A phenylalanine on a helix of the HigA family addiction module antitoxin (Terrabacteria group) lay amid the aromatic and aliphatic side chains addressed here by a 113-residue nanobody. All structures and binding outcomes described were predicted by computation, and none came from an assay.

Target sequence: MHIAYRLAKEIHIPQSRISDILSGERGITADTAMRFAMYFGTTPQFWLNIQNQYDLDMLKVSGKIVNMSDIRPYNLMQG

Starting nanobody sequence: DVQLQASGGGSVQAGGSLRLSCVASQNISNALFTGWYRQVPGSQRERVALIAYGFTDYAGSVEGRFTISRDNAKNSIYLQMNNLKPEDSAVYYCRALSYGDYWGQGTQVTVSS

Folding the sequences together gives this model.
């Protein structure tokens, strides 16, 4: 059974938005996170944490972290 | 089409432990979330534990006693259930939500006092 059609009816957002989220083409906004939380009985933070972790993982896979290797940790003991 | 096979249920005394397993027939690493639900006769299925990207969400009644985990290399989802209580008795279903909404066929957990 195709989940996007049923979910769209139940949480009142367009089926295309749900399909894009499931495909990874659209991120989970706070509005969508709240609707998912209400429907699935979770916290909205659960859904936002998923989105945050996905974004960090894509950064790592993209190789962009190599471009950050010159960033030095802040040291409170430095003058 | 993804098939989920749940196992590991059984009968235990209160205070005991069980570990549930759910094996997917295909790679589920891209699922939006995976998890466990449970159902007693006459009631709706209720969320027990969800996991995605290492983040977890537990029902309040099981927090601190149950631990969900996932092994992507084995396409498997686990639920470690400790300090079991008679009210934990139910059929436990694993779930994977991706392009489709896939459910395992369930495994019975019975906790006696």

Residues were numbered sequentially along each chain, without an antibody numbering scheme. The phenylalanine, target F46, initially contacted binder F33 in CDR1 and L50, A52 and D57 in CDR2, while CDR3 reached target I3, R6, S23 and F40. Mutations were made in the binder, and each variant was compared with the template, the best design up to that point.

L50R/G100A replaced a CDR2 leucine resting on target F46 and a CDR3 glycine grazing target M1 and I3. The variant was predicted to be a weaker binder than the template. No reliable pose emerged. A charge against the F46 ring may have been costly, although the two mutations were not separated.

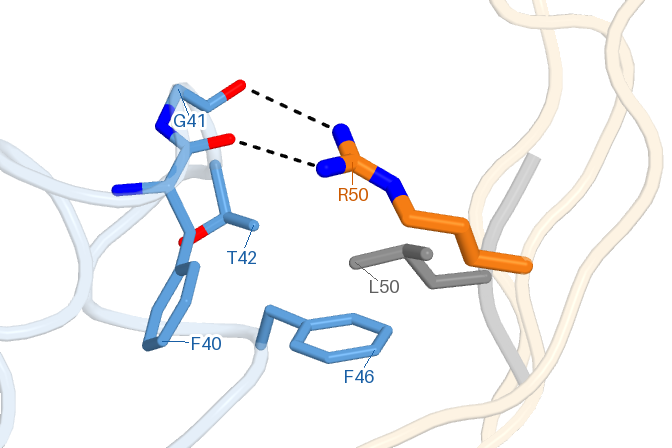
L50R beside target F40, G41, T42 and F46, with the old side chain gray, the new one orange and target residues blue. In every panel, a dashed line is a polar contact in that particular model; the text follows the consensus of the predictions, so the two can differ.

I51S/L97F/D101I altered binder I51, marginally touching target F46; L97, lying against target I3 and F40; and D101, salt-bridged to target R6. Applied to the template, the set was predicted to disfavor binding. The complex could not be modelled with confidence. Lost charge pairing and crowding by the new ring were both plausible causes.

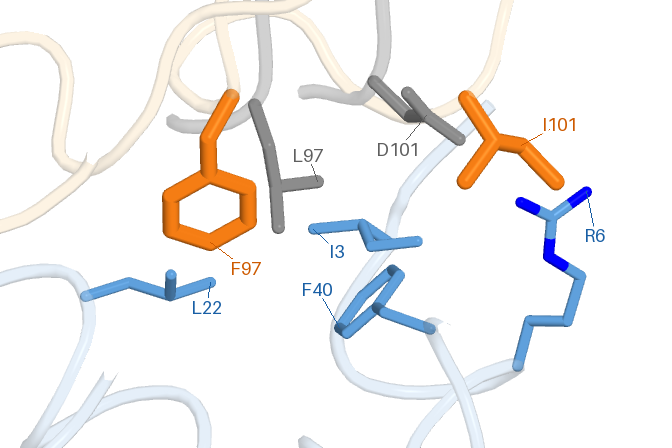
L97F and D101I laid onto the template pose, with target I3, R6, L22 and F40.

F33R/T56I/R95Q changed binder F33, nestled among target F40, F46 and W47, along with T56 and R95, which brushed target F46 and F40, respectively. In the prediction, this variant looked like a worse binder than the template. Its placement was uncertain. Arginine would probably be poorly solvated among three aromatic rings, but its effect was not isolated.

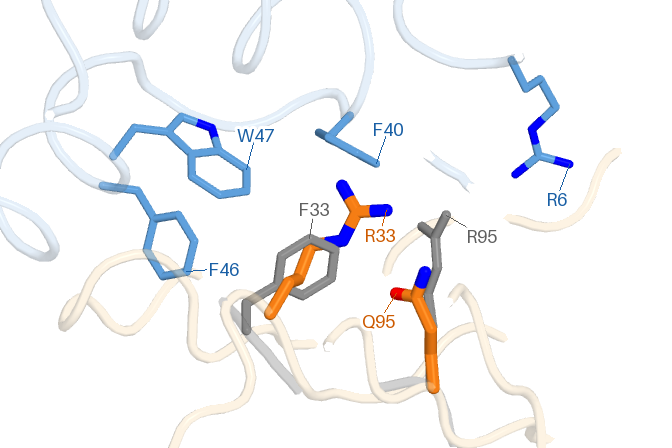
F33R and R95Q laid onto the template pose, with target R6, F40, F46 and W47.

G100D added a carboxylate in CDR3 where glycine had skimmed target M1 and I3. The computed binding verdict was favorable, and the variant became the template. The aspartate only grazed target H2 and I3, so the contacts did not explain the gain.

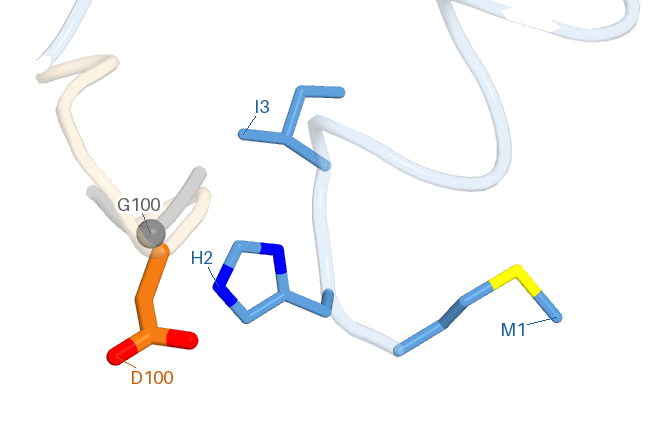
G100D near target M1, H2 and I3.

Y53R/F55Y/Y99D replaced three binder aromatics: Y53 against target I50 and Q53, F55 against target N49 and Q53, and Y99 against target H2 and L22. The variant was predicted to bind more weakly than the template. Binder R53 formed a salt bridge with target D57, Y55 kept its packing and hydrogen-bonded to target Q53, and D99 merely brushed target I3. The new polar bonds apparently did not offset the lost packing.

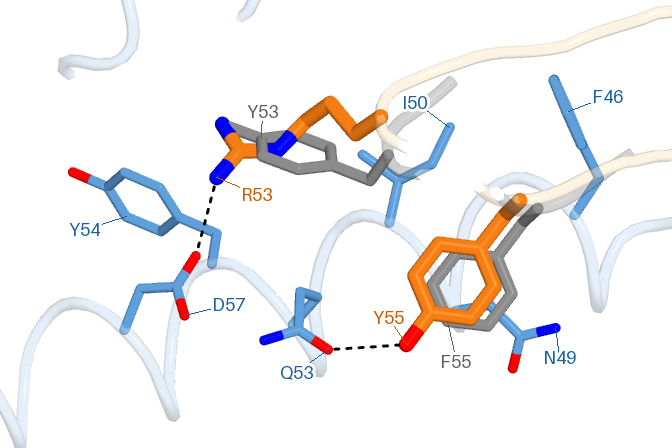
F55Y and Y53R with target F46, N49, I50, Q53, Y54 and D57.

L32D/T56L/R95H changed binder L32, which leaned on target L22 and W47, and T56 and R95, peripheral to target F46 and F40. Together, the mutations were predicted to be binding-neutral, and the template was retained. Binder D32 hydrogen-bonded to target H2 and still met L22, while L56 and H95 stayed peripheral. The pose shifted: binder F33 and L50 left target F46 for L22 and F40, respectively, and binder Y37 bonded to the F40 backbone. Gains and losses may have cancelled.

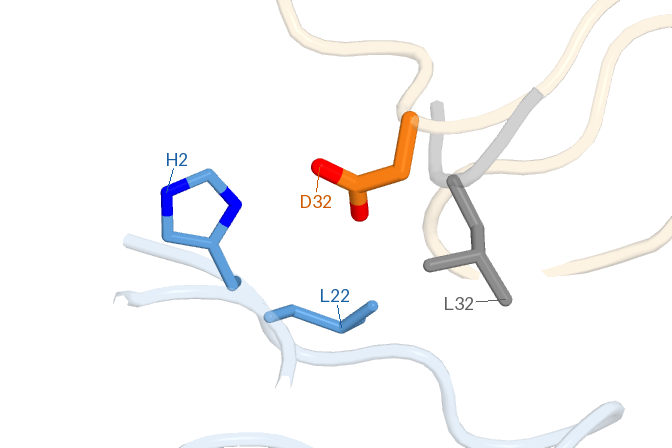
L32D with target H2 and L22, the old binder laid onto the new pose.

A52G/F55H/Y99T altered binder A52, set against target F46 and I50; F55, against target N49 and Q53; and Y99, against target H2 and L22. The modelled variant looked like a better binder and became the template. Binder G52 and T99 made only light contacts, H55 kept both partners, and binder Y53 and D101 gained packing with target Y54 and I3, respectively. Smaller side chains may have let their neighbors settle closer, though no single mutation could be credited.

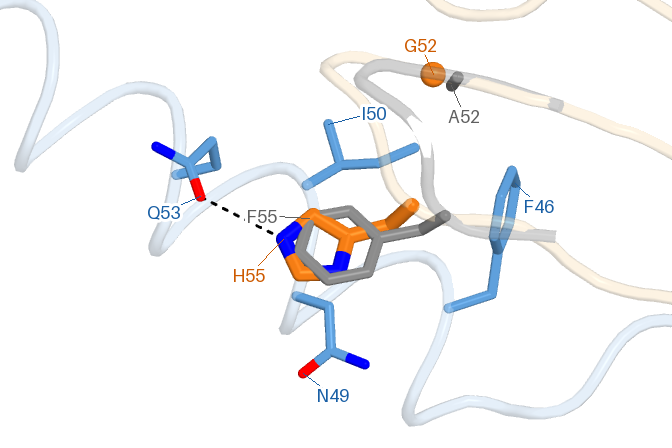
F55H and A52G with target F46, N49, I50 and Q53.

G52L introduced a branched side chain where binder glycine lay just within reach of target F46 and I50. The predicted verdict was strongly unfavorable. No dependable pose was found, suggesting that leucine lacked room even though its chemistry matched the surface.

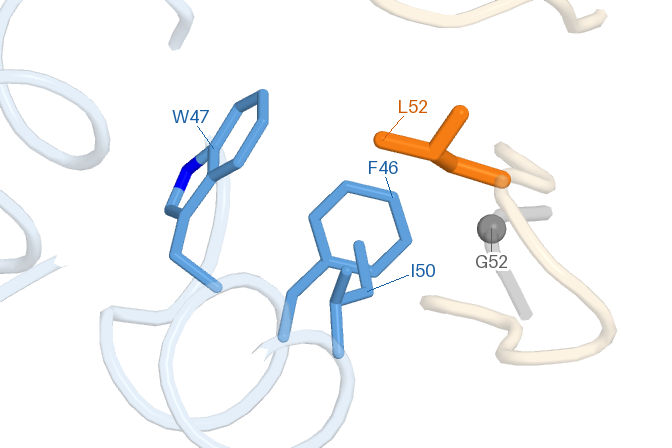
G52L beside target F46, W47 and I50.

T56V/D100G changed binder T56, at the fringe of target F46, and D100, which in this template rested on target M1. The variant was predicted to be a stronger binder and was carried forward. Binder V56 stayed marginal and G100 grazed target I3, but binder L97 gained target L22, T99 gained target S23, and D101 recovered its salt bridge to target R6. Glycine may have let CDR3 reseat. Since G100D had helped earlier, either the preference depended on context or valine supplied the gain.

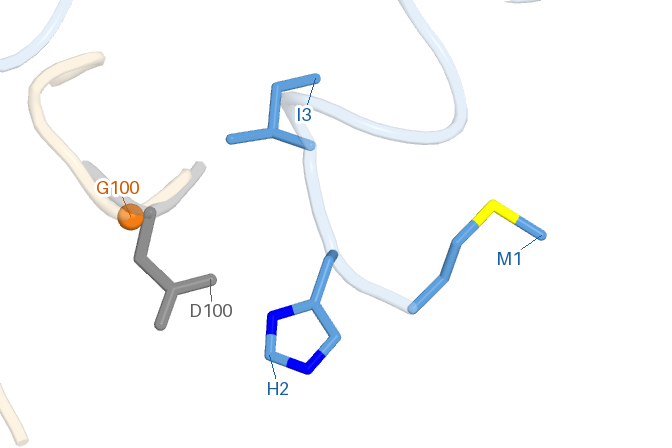
D100G near target M1, H2 and I3.

L50I moved the branch point of a binder side chain lying against target F46. Applied to the template, it was predicted to disfavor binding markedly. The isoleucine still contacted F46, so the contacts offered no explanation; branching nearer the backbone may have fitted less well.

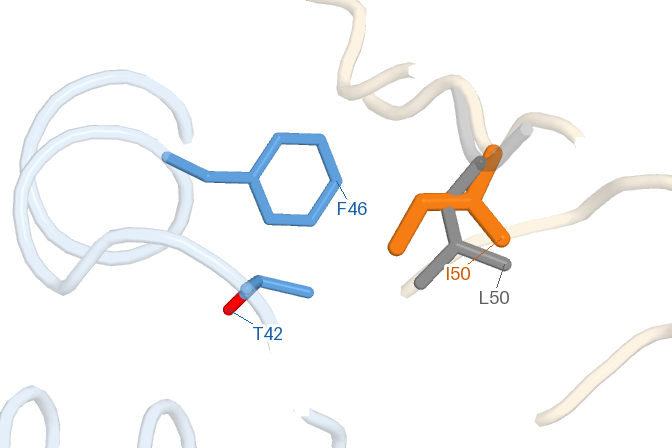
L50I with target T42 and F46.

Y53F/D57S/D101S altered binder Y53, which lay along target I50, Q53 and Y54; binder D57, which met target T42 and F46 and hydrogen-bonded to the T43 backbone; and D101, which engaged target I3 and R6. By prediction, this looked like a far worse binder than the template. It could not be placed reliably. Removing both carboxylates probably cost polar anchoring, although the missing tyrosine hydroxyl could also have mattered.

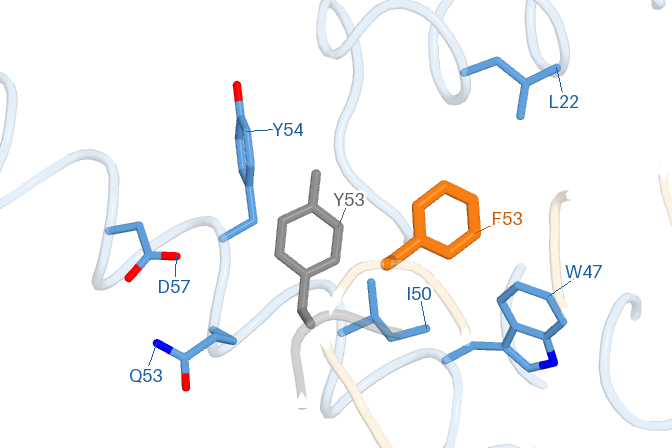
Y53F with target L22, W47, I50, Q53, Y54 and D57.

F33M put a flexible thioether in place of the binder ring seated among target F40, F46 and W47. The computed verdict on binding was strongly unfavorable. Methionine kept F46 and W47 but lost F40, which binder R95 picked up, and binder L32 lost target L22. A rigid ring seemed to fill this space better.

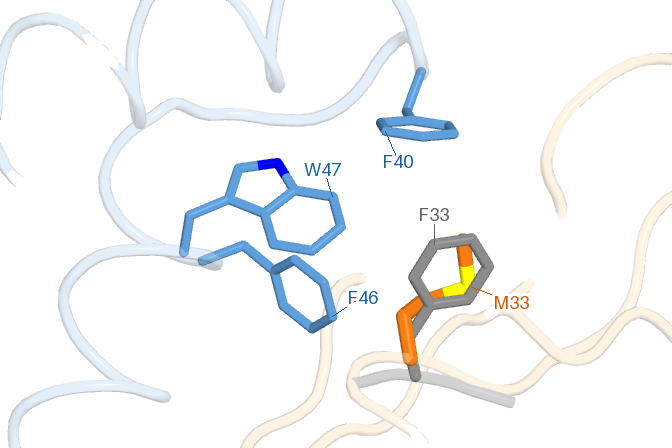
F33M with target F40, F46 and W47.

R95P/L97H changed binder R95, only lightly touching target F40, and L97, which spanned target I3, L22 and F40. The variant was predicted to be a much weaker binder than the template. Proline made no stable contact, histidine retained only I3, and binder T99 lost target S23. Histidine may have been too polar for this patch, or proline may have distorted the base of CDR3.

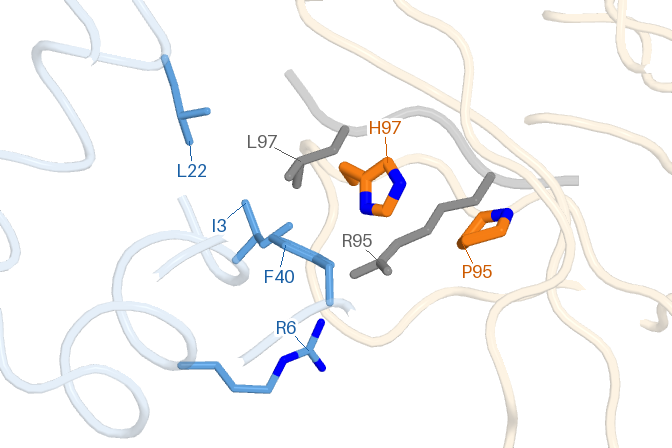
L97H and R95P with target I3, R6, L22 and F40.

D101L replaced the binder aspartate that lay against target I3 and paired with target R6. The mutation was predicted to disfavor binding strongly. Leucine met target F40 instead, and binder L97 and T99 lost target I3 and S23, respectively. New contacts from binder Y37, R47 and R95 to target F40 and G41 did not compensate, suggesting that the salt bridge helped position CDR3.

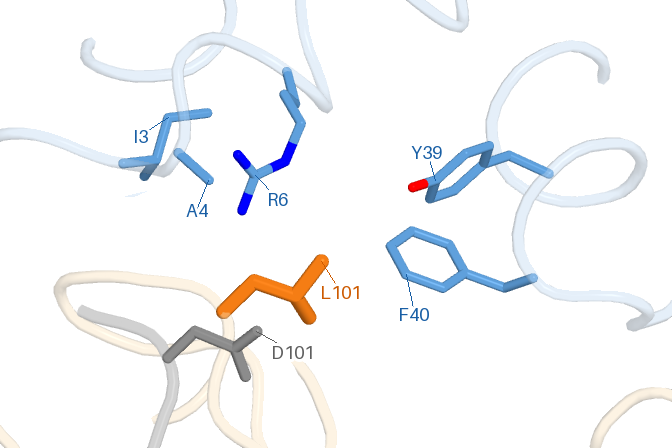
D101L with target I3, A4, R6, Y39 and F40.

F33Y added a hydroxyl to the binder ring contacting target F40, F46 and W47. The modelled variant looked like a far worse binder than the template. Like methionine, tyrosine retained F46 and W47 but lost F40. The pocket apparently called for a nonpolar ring of just the size of phenylalanine.

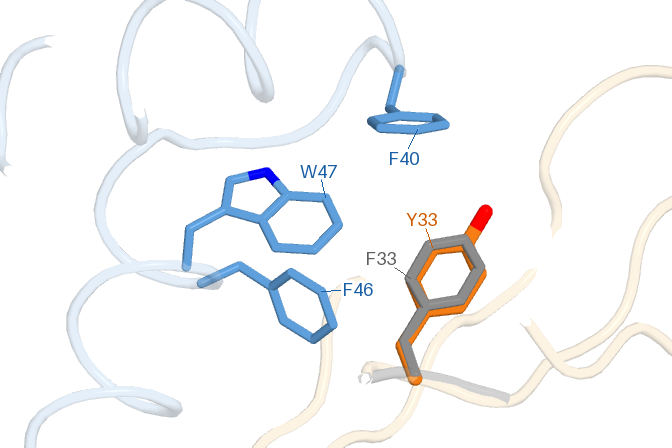
F33Y with target F40, F46 and W47.

V56T/T99Y restored two starting residues, replacing binder V56, at the edge of target F46, and T99, against target S23. The predicted verdict was strongly unfavorable. Binder T56 remained marginal, Y99 contacted target M1 instead of S23, and binder L97 lost target L22. The larger ring may have displaced CDR3, but the loss of valine could have contributed.

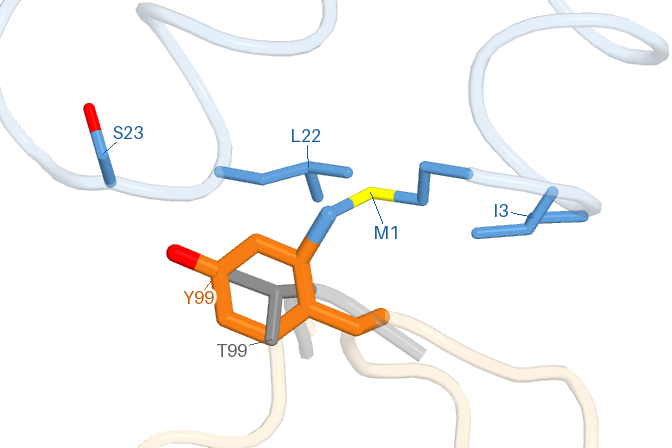
T99Y with target M1, I3, L22 and S23.

G52R placed a long, charged side chain where binder glycine had skimmed target F46 and I50. The variant was expected to be a much weaker binder than the template. Binder R52 and H55 reached target I50, and L32 reached target F40, but binder Y53 lost target Q53 and Y54, and L97 lost target L22. As with leucine, added bulk probably prevented close seating.

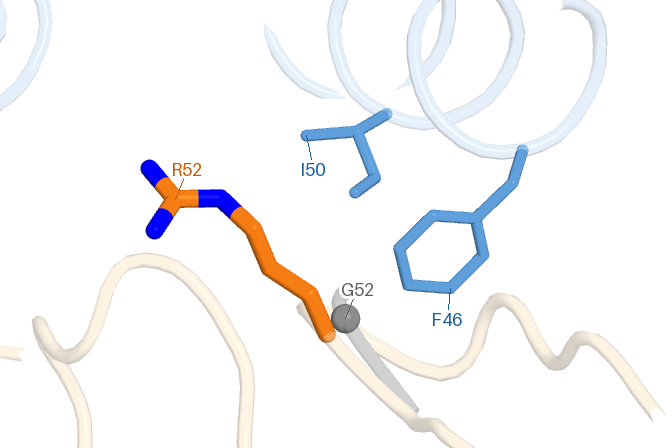
G52R with target F46 and I50.

G52S/V56L/T99S changed binder G52, lightly touching target F46 and I50; V56, bordering target F46; and T99, resting on target S23. Applied to the template, the set was predicted to disfavor binding sharply. No credible pose resulted. Crowding at binder position 52 would fit the earlier results, although the other mutations could not be excluded.

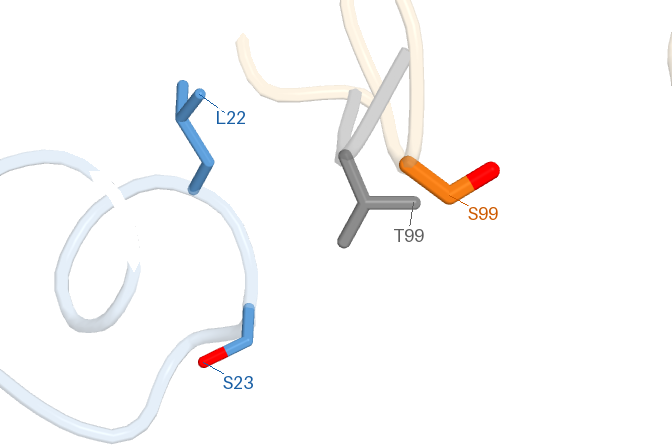
T99S laid onto the template pose, with target L22 and S23.

The best design overall was the T56V/D100G variant, which differed from the start by A52G/F55H/T56V/Y99T. It was predicted to bind far better than the starting nanobody, with moderate confidence in the modelled interface.

Final nanobody sequence: DVQLQASGGGSVQAGGSLRLSCVASQNISNALFTGWYRQVPGSQRERVALIGYGHVDYAGSVEGRFTISRDNAKNSIYLQMNNLKPEDSAVYYCRALSTGDYWGQGTQVTVSS

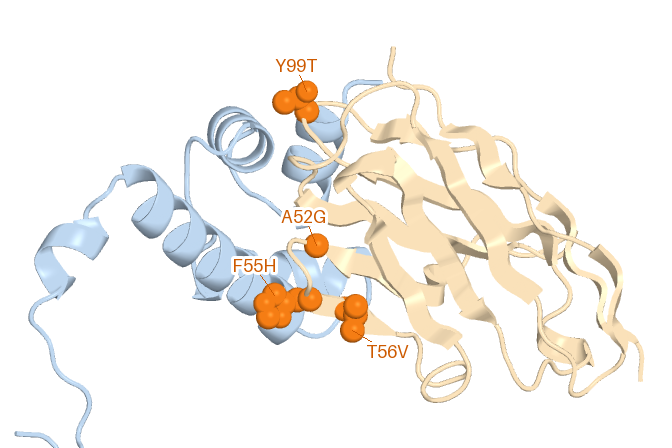
The final complex, with the target pale blue, the binder pale orange and side chains differing from the start as orange spheres.

The predictions favored a closely fitted nonpolar core: phenylalanine at binder position 33 among target F40, F46 and W47, leucine at 50 against target F46, and leucine at 97 across target I3, L22 and F40. Glycine at binder position 52 appeared to leave room for binder Y53 and H55 to lie along the target helix from N49 to Y54. At the rim, the favored design paired binder D101 with target R6, and hydrogen-bonded binder R47 and D57 to the backbone of target G41 and T43, respectively. Binder T99, V56 and G100 were supported only in combinations, while position 32 tolerated aspartate in one shifted pose. The predictions argued against bulk at binder position 52, even conservative replacement of F33 or L50, and loss of the charge at 101.